What a nanobody needs to grip a basic, strand-edged toxin surface

The binder covers a mixed surface: strands carrying aromatic and charged side chains, a neighboring helix with an acidic spot, and loops crowded with arginine and lysine. The target is a cytotoxin from the Parcubacteria group, and the binder is a nanobody, numbered sequentially along its chain. Every structure and binding effect described here is computed; none has been measured.

Target sequence: MHLVVRTDDFKRALTRLPSRIRELCDRQLAILESDWRDPRLHTKKLRLRDEIYSFRITSSYRAQFYFSVENRIIVFDVDHRKDAYRKRRR

Starting nanobody: QVQLQESGGGLVQAGGSLRLSCAASGRTSGILKMGWYRQAPGKERELVATILIHGSTKYADSVRGRFTIARDNAKNTVYLQMNSLNPEDTAVYYCNATRSWSSDDDDYQYWGQGTQVTVSS

Co-folded model of the target and the binder:
Amino acid sequence: MHLVVRTDDFKRALTRLPSRIRELCDRQLAILESDWRDPRLHTKKLRLRDEIYSFRITSSYRAQFYFSVENRIIVFDVDHRKDAYRKRRR
Amino acid sequence: QVQLQESGGGLVQAGGSLRLSCAASGRTSGILKMGWYRQAPGKERELVATILIHGSTKYADSVRGRFTIARDNAKNTVYLQMNSLNPEDTAVYYCNATRSWSSDDDDYQYWGQGTQVTVSS
């Protein structure tokens, strides 16, 4: 069981999401605080990024976190999975 | 969109110090890695130092022990403290940021316009 901390960047990212996704995010964050390995989260360690994890909000949205030295979960990003295809068009 | 705003470059005598700063703005959530690269005339751009969101650092061998990278996540700002400068450190220094998505596919990279550091003998 870990205290979950939401960064300011995460809070800002969350305000840009549809209200339904924000509500689901609140539910998933409660599960994360209870047990970050809960199967409903589909938590995975990102193999290219040392010590960074993601977990499912919905089929289309995921959030990212890492563990602090004080054993807290620091949630710093949430984003739509399909938006990854658009980064090359900058 | 992420913008990187660099400051702190300039002219300094050998043995001196400079502190570079780079502030990220815009869609800064998910900026996983920030750092500095440099390019001297006639040379390829090379890594100087990087720092991850949770604090892990990496340095080029040529600057280890003389340069220190630090990151303030609340301000989305990275700093490079450069001590014991020598003429071979003369280069344009570029801030770099990698914004991560929640997938393993690709990362966005963002670059500053560069700031000149000149070390005179």

In the starting model, CDR1 reaches the target's helix and strands: R27 pairs with D79, while T28 and S29 bond with D9 and D77. In CDR2, I53 rests against Y66 and F76, and H54 bonds to the backbone of D50. CDR3 lies across the strand edge and the basic loops, with D104 and D107 facing arginines. The starting nanobody is the first parent sequence; a mutated design replaces it only when the calculation favors the change.

What happens when L32V in CDR1 and S103A in CDR3 are made together? The pair is predicted to stabilize the complex, and both mutations are carried forward. L32 sits against the target's R49 and I52; V32 keeps both neighbors and adds F76. At 103, the backbone H-bond moves from R49 to K44, and the alanine also touches R62. The new contact with F76 is a likely help, since valine and phenylalanine are both nonpolar, but the two contributions can't be separated.

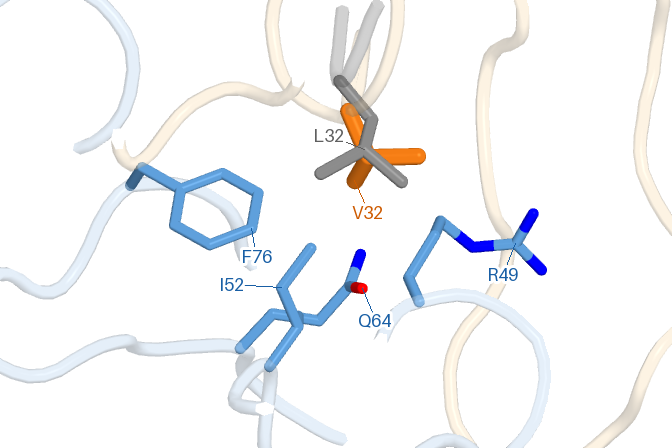
L32V in close-up, with the old side chain gray, the new one orange, and the target's R49, I52, Q64 and F76 blue. Here and below, any dashes link polar atoms that lie close in one sampled model; the text follows the consensus of the predictions, so the two can differ.

How does the complex respond to R27K in CDR1 with S102I and Q109R in CDR3? This trio is disfavored by the calculation, so the parent sequence stays. K27 keeps the salt bridge with the target's D79, and I102 keeps R62 and Q64 while adding D79. R109 finds no lasting partner, just like Q109. Elsewhere, S100 loses its backbone H-bond to Q64 and H54 loses contact with I52. Those losses may matter, but no single mutation can be blamed.

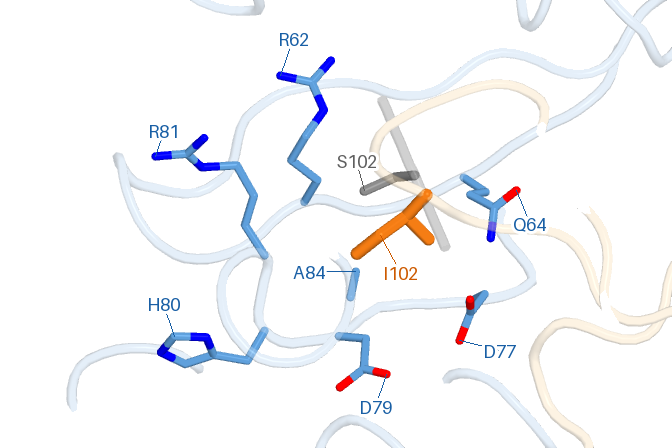
S102I in close-up, with target residues including R62, Q64, D77 and D79.

Does the acid at 104 in CDR3 matter, as tested by D104N? The modelled interaction gets weaker, and D104 is retained. In the parent sequence, D104 forms a salt bridge with the target's R81; N104 has no lasting contact. H54 also loses its H-bond to the backbone of D50. The simplest inference is that neutral asparagine gives up a charge attraction.

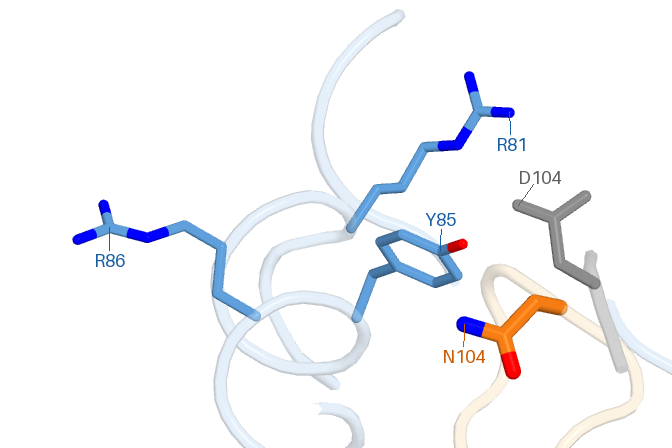
D104N in close-up, with the target's R81, Y85 and R86.

What does an aromatic ring do near the end of CDR3, in Q109F? It brings a predicted loss, and Q109 stays. Neither side chain has a steady contact with the target, so the change is not a direct swap of one interaction for another. W101 no longer rests on D79, but the contacts don't really explain the result.

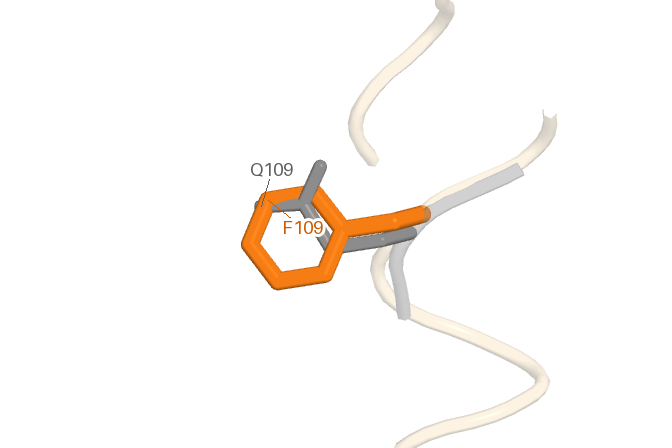
Q109F in close-up, where no target residue is close enough to be drawn.

Can CDR3 do without its tyrosine at 108, as in Y108A? The prediction is essentially unchanged, and the parent sequence is kept. Y108 only grazes a stretch of the target from A84 to R89, and A108 makes no steady contact. L52 gains a contact with D50 while W101 loses one with D79. A side chain so loosely engaged probably has little to lose.

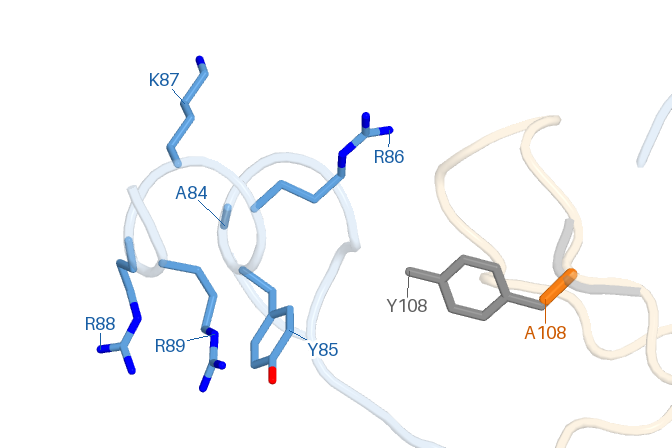
Y108A in close-up, with target residues from A84 to R89.

What if S100R, S102I and D105G change CDR3 all at once? The complex is predicted to become far more stable, and all three mutations enter the parent sequence. S100 offers the target only a backbone H-bond to Q64. R100 keeps that bond and adds a salt bridge with D50, plus contacts with L46 and R47, despite sharing a positive charge with R47. I102 spreads from R62 and Q64 to A63, D77, V78 and D79. G105 gives up D105's contact with L48 and gains a backbone H-bond to R47. R99 loses its salt bridge with D79, so the gain is not free of cost. The new charge pair and broader nonpolar contact plausibly outweigh it, though the three mutations' shares remain unknown.

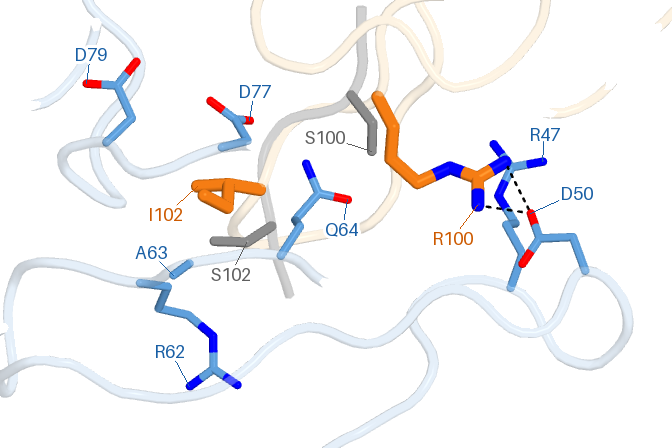
S100R and S102I in close-up, with target residues including R47, D50, R62, Q64 and D79.

Would more acid help, through T28E in CDR1 and D104E in CDR3? This combination is predicted to destabilize the complex, and neither mutation is kept. T28 bonds to the target's D9, whereas E28 puts a second negative charge beside it. At 104, the aspartate's salt bridge with R86 disappears, and the longer glutamate finds no steady partner. Repulsion at D9 is a reasonable suspect, but the test doesn't isolate it.

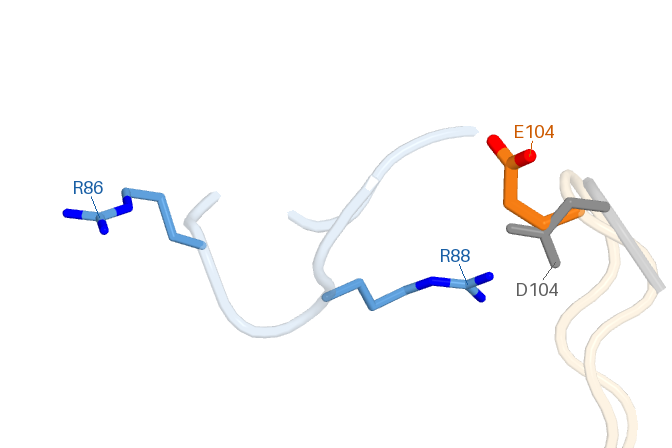
D104E in close-up, with the target's R86 and R88.

How do G30L in CDR1 and D106T in CDR3 fare together? They bring a large predicted loss, and the parent sequence stands. G30 lightly brushes the target's Q64, F76 and D77, while D106 has a salt bridge with R86. The model can't place either replacement reliably, so its contacts offer no dependable account. Leucine's bulk at a tight glycine position is one possibility, but this pair alone can't assign the blame.

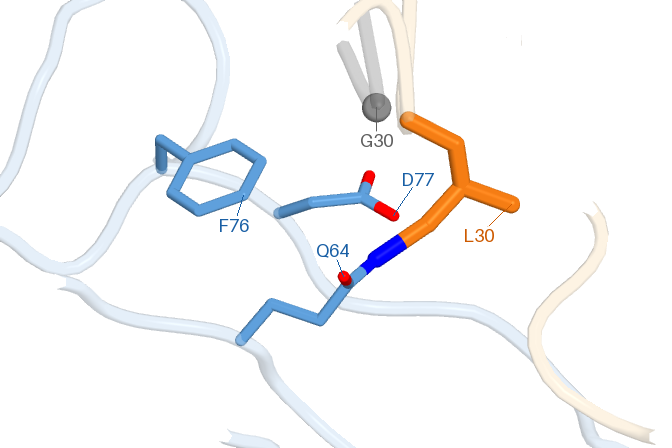
G30L in close-up, with the target's Q64, F76 and D77.

What follows when CDR3's large tryptophan becomes a small serine, W101S? The change is favored by the calculation, and S101 joins the parent sequence. That is surprising on contacts alone: W101 lies against D79, H80, R81, K82 and D83 and bonds to the backbone of R81, while S101 has no steady contact. Nearby, A103 gains a backbone-to-backbone H-bond with K82, but I102 loses its backbone H-bond to S54. Removing the bulk may let the loop settle better, though the contacts only hint at this.

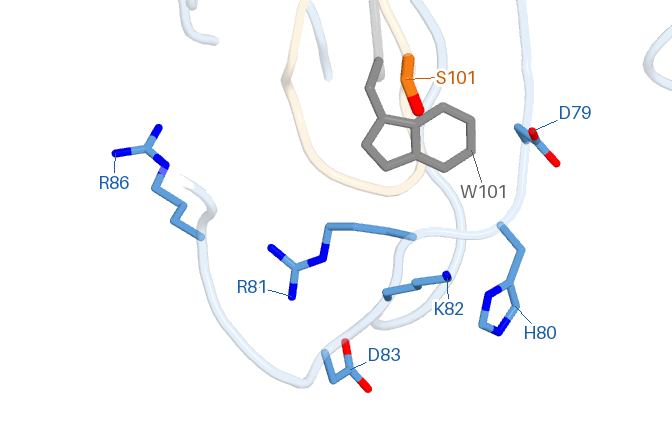
W101S in close-up, with target residues including D79, R81, K82 and D83.

What does restoring the starting acid at 105 do, in G105D? The predicted effect is about neutral, so G105 remains. The glycine has a backbone H-bond to the target's R47. D105 preserves it and adds salt bridges with K44 and R81, plus contact with L46. Opposite charges look attractive here, yet any benefit is probably offset by costs the contacts don't show.

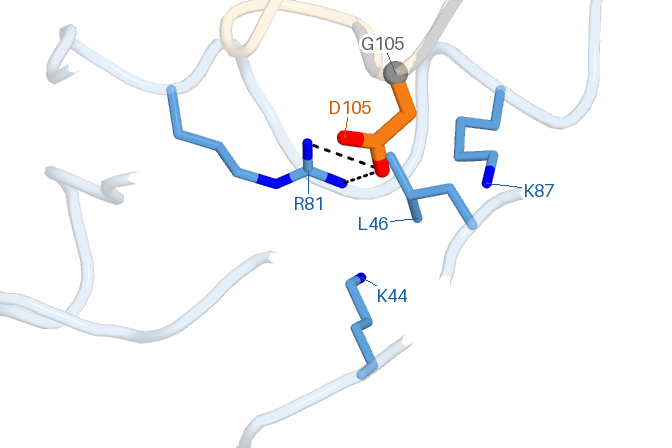
G105D in close-up, with the target's K44, L46, R81 and K87.

Is the charge at 106 in CDR3 needed, as probed by D106S? The calculation sees no meaningful difference, and D106 is kept. The aspartate now only skims the target's R47 and R89, and S106 still skims R47. With so little engagement to begin with, losing the charge appears to cost little.

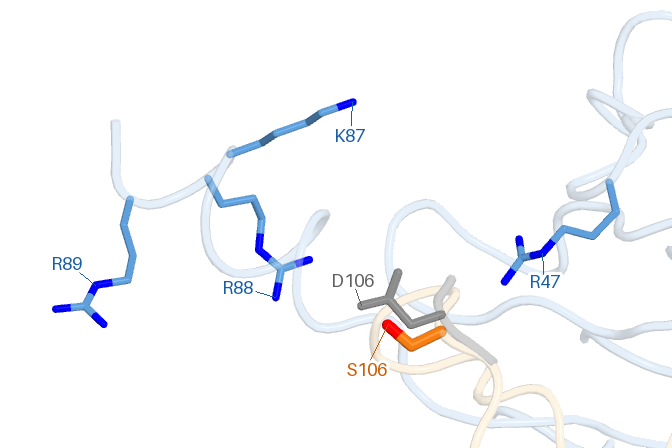
D106S in close-up, with the target's R47, K87, R88 and R89.

Can a positive charge at CDR1's glycine reach the target's acids, through G30K? The modelled interaction gets much weaker, and G30 stays. K30 does form salt bridges with D77 and D79, where glycine makes only light contact. But R100 loses its backbone H-bond to Q64, I102 loses contact with D77, and A103 loses its backbone pairing with K82. A plausible reading is that the larger side chain gains its own contacts by disturbing neighboring ones.

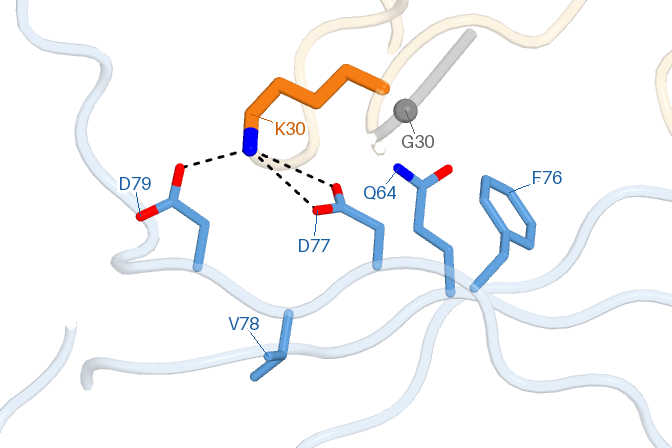
G30K in close-up, with target residues including Q64, F76, D77 and D79.

And if 106 carries a large aromatic ring instead, D106W? The prediction again barely moves, and the parent sequence is unchanged. D106 grazes R47 and R89; W106 grazes only R47. Even a big side chain finds no firm hold, which suggests this position lies at the margin of the interface.

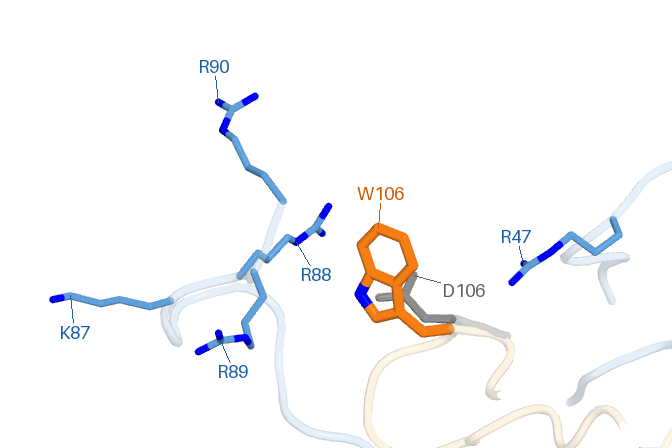
D106W in close-up, with target residues including R47, K87, R89 and R90.

What does a nonpolar side chain do at 104, in D104V? It is predicted to weaken binding, so D104 stays. The aspartate now has only a light contact with the target's K87, and V104 has no steady one. A103 also trades its backbone pairing with K82 for contact with R81. Losing a negative charge in basic surroundings is a likely part of the cost, as valine can't replace it.

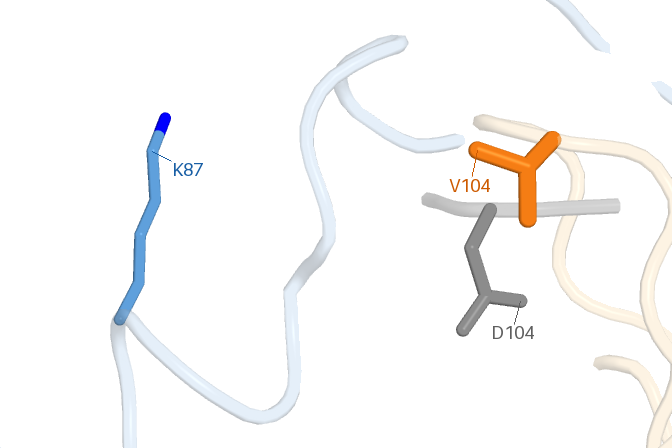
D104V in close-up, with the target's K87.

Does a broad aromatic side chain improve 105, through G105Y? The result is predicted to be about level, and G105 is retained. Y105 keeps the backbone H-bond to R47 and lies against K44, L46, S54 and R81, none of which the glycine's contacts include. The added contact evidently brings no clear net benefit, and the model doesn't show why.

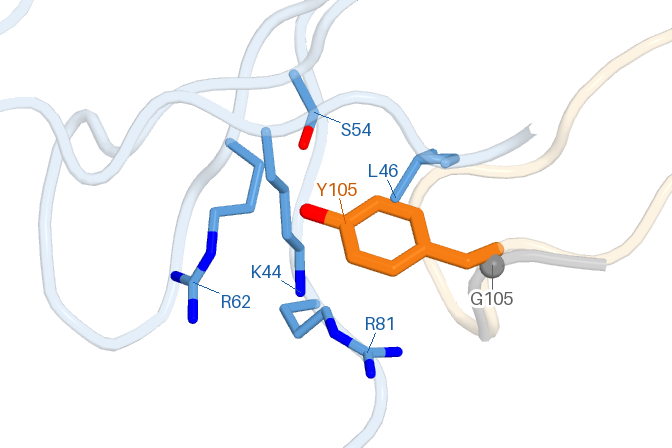
G105Y in close-up, with target residues including K44, L46, S54 and R81.

Finally, what if two CDR3 positions turn acidic, with R100E and A103D? The pair is strongly disfavored by the calculation, and the parent sequence holds. R100's salt bridge with D50 and backbone H-bond to Q64 both vanish; E100 merely rests on L46 and Q64. D103 gains a salt bridge with R81 but sits near the like-charged D83. Losing the attraction to D50 probably hurts, though the two mutations aren't separated.

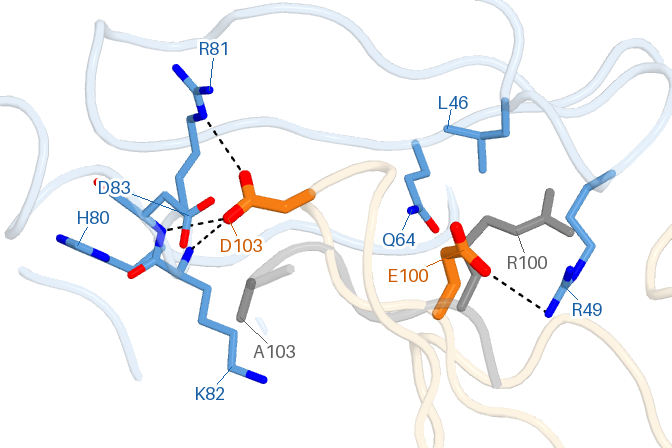
R100E and A103D in close-up, with target residues including L46, Q64, R81, K82 and D83.

The best design overall is therefore the parent sequence that includes W101S. It carries L32V, S100R, W101S, S102I, S103A and D105G, and its predicted binding is far stronger than the starting nanobody's.

Final nanobody: QVQLQESGGGLVQAGGSLRLSCAASGRTSGIVKMGWYRQAPGKERELVATILIHGSTKYADSVRGRFTIARDNAKNTVYLQMNSLNPEDTAVYYCNATRRSIADGDDYQYWGQGTQVTVSS

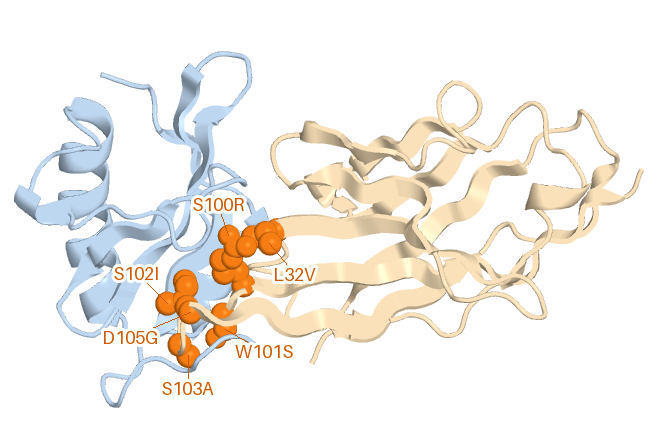
The whole final complex, with the target pale blue, the binder pale orange, and the side chains that differ from the start shown as orange spheres.

What does this target want from a binder? The predictions favor a CDR3 that combines charge with nonpolar contact. Position 100 suits a positive side chain facing D50, and 102 suits a nonpolar one spread across the strands from R62 to D79. That support comes from combined mutations, and S102I also appears in a trio that loses. Position 104 favors aspartate: asparagine and valine each weaken the prediction alone, while glutamate does so only alongside T28E. Small residues serve well at 101 and, less certainly, at 103.

In CDR1, V32 offers a modest nonpolar contact with I52 and F76, and G30 is best left alone: lysine fails there by itself, and leucine fails in a pair. R27, T28 and S29 supply the positive and polar partners for D79, D9 and D77, so an added acid near D9 is a risk. In CDR2, I53 and H54 cover Y66 and hold the edge near D50, though neither is tested. Positions 105, 106 and 108 tolerate the changes tried, while Q109 is better kept than turned into phenylalanine. Above all, the predictions caution against counting contacts: K30 gains salt bridges and loses badly, while S101 gives up many contacts and comes out ahead.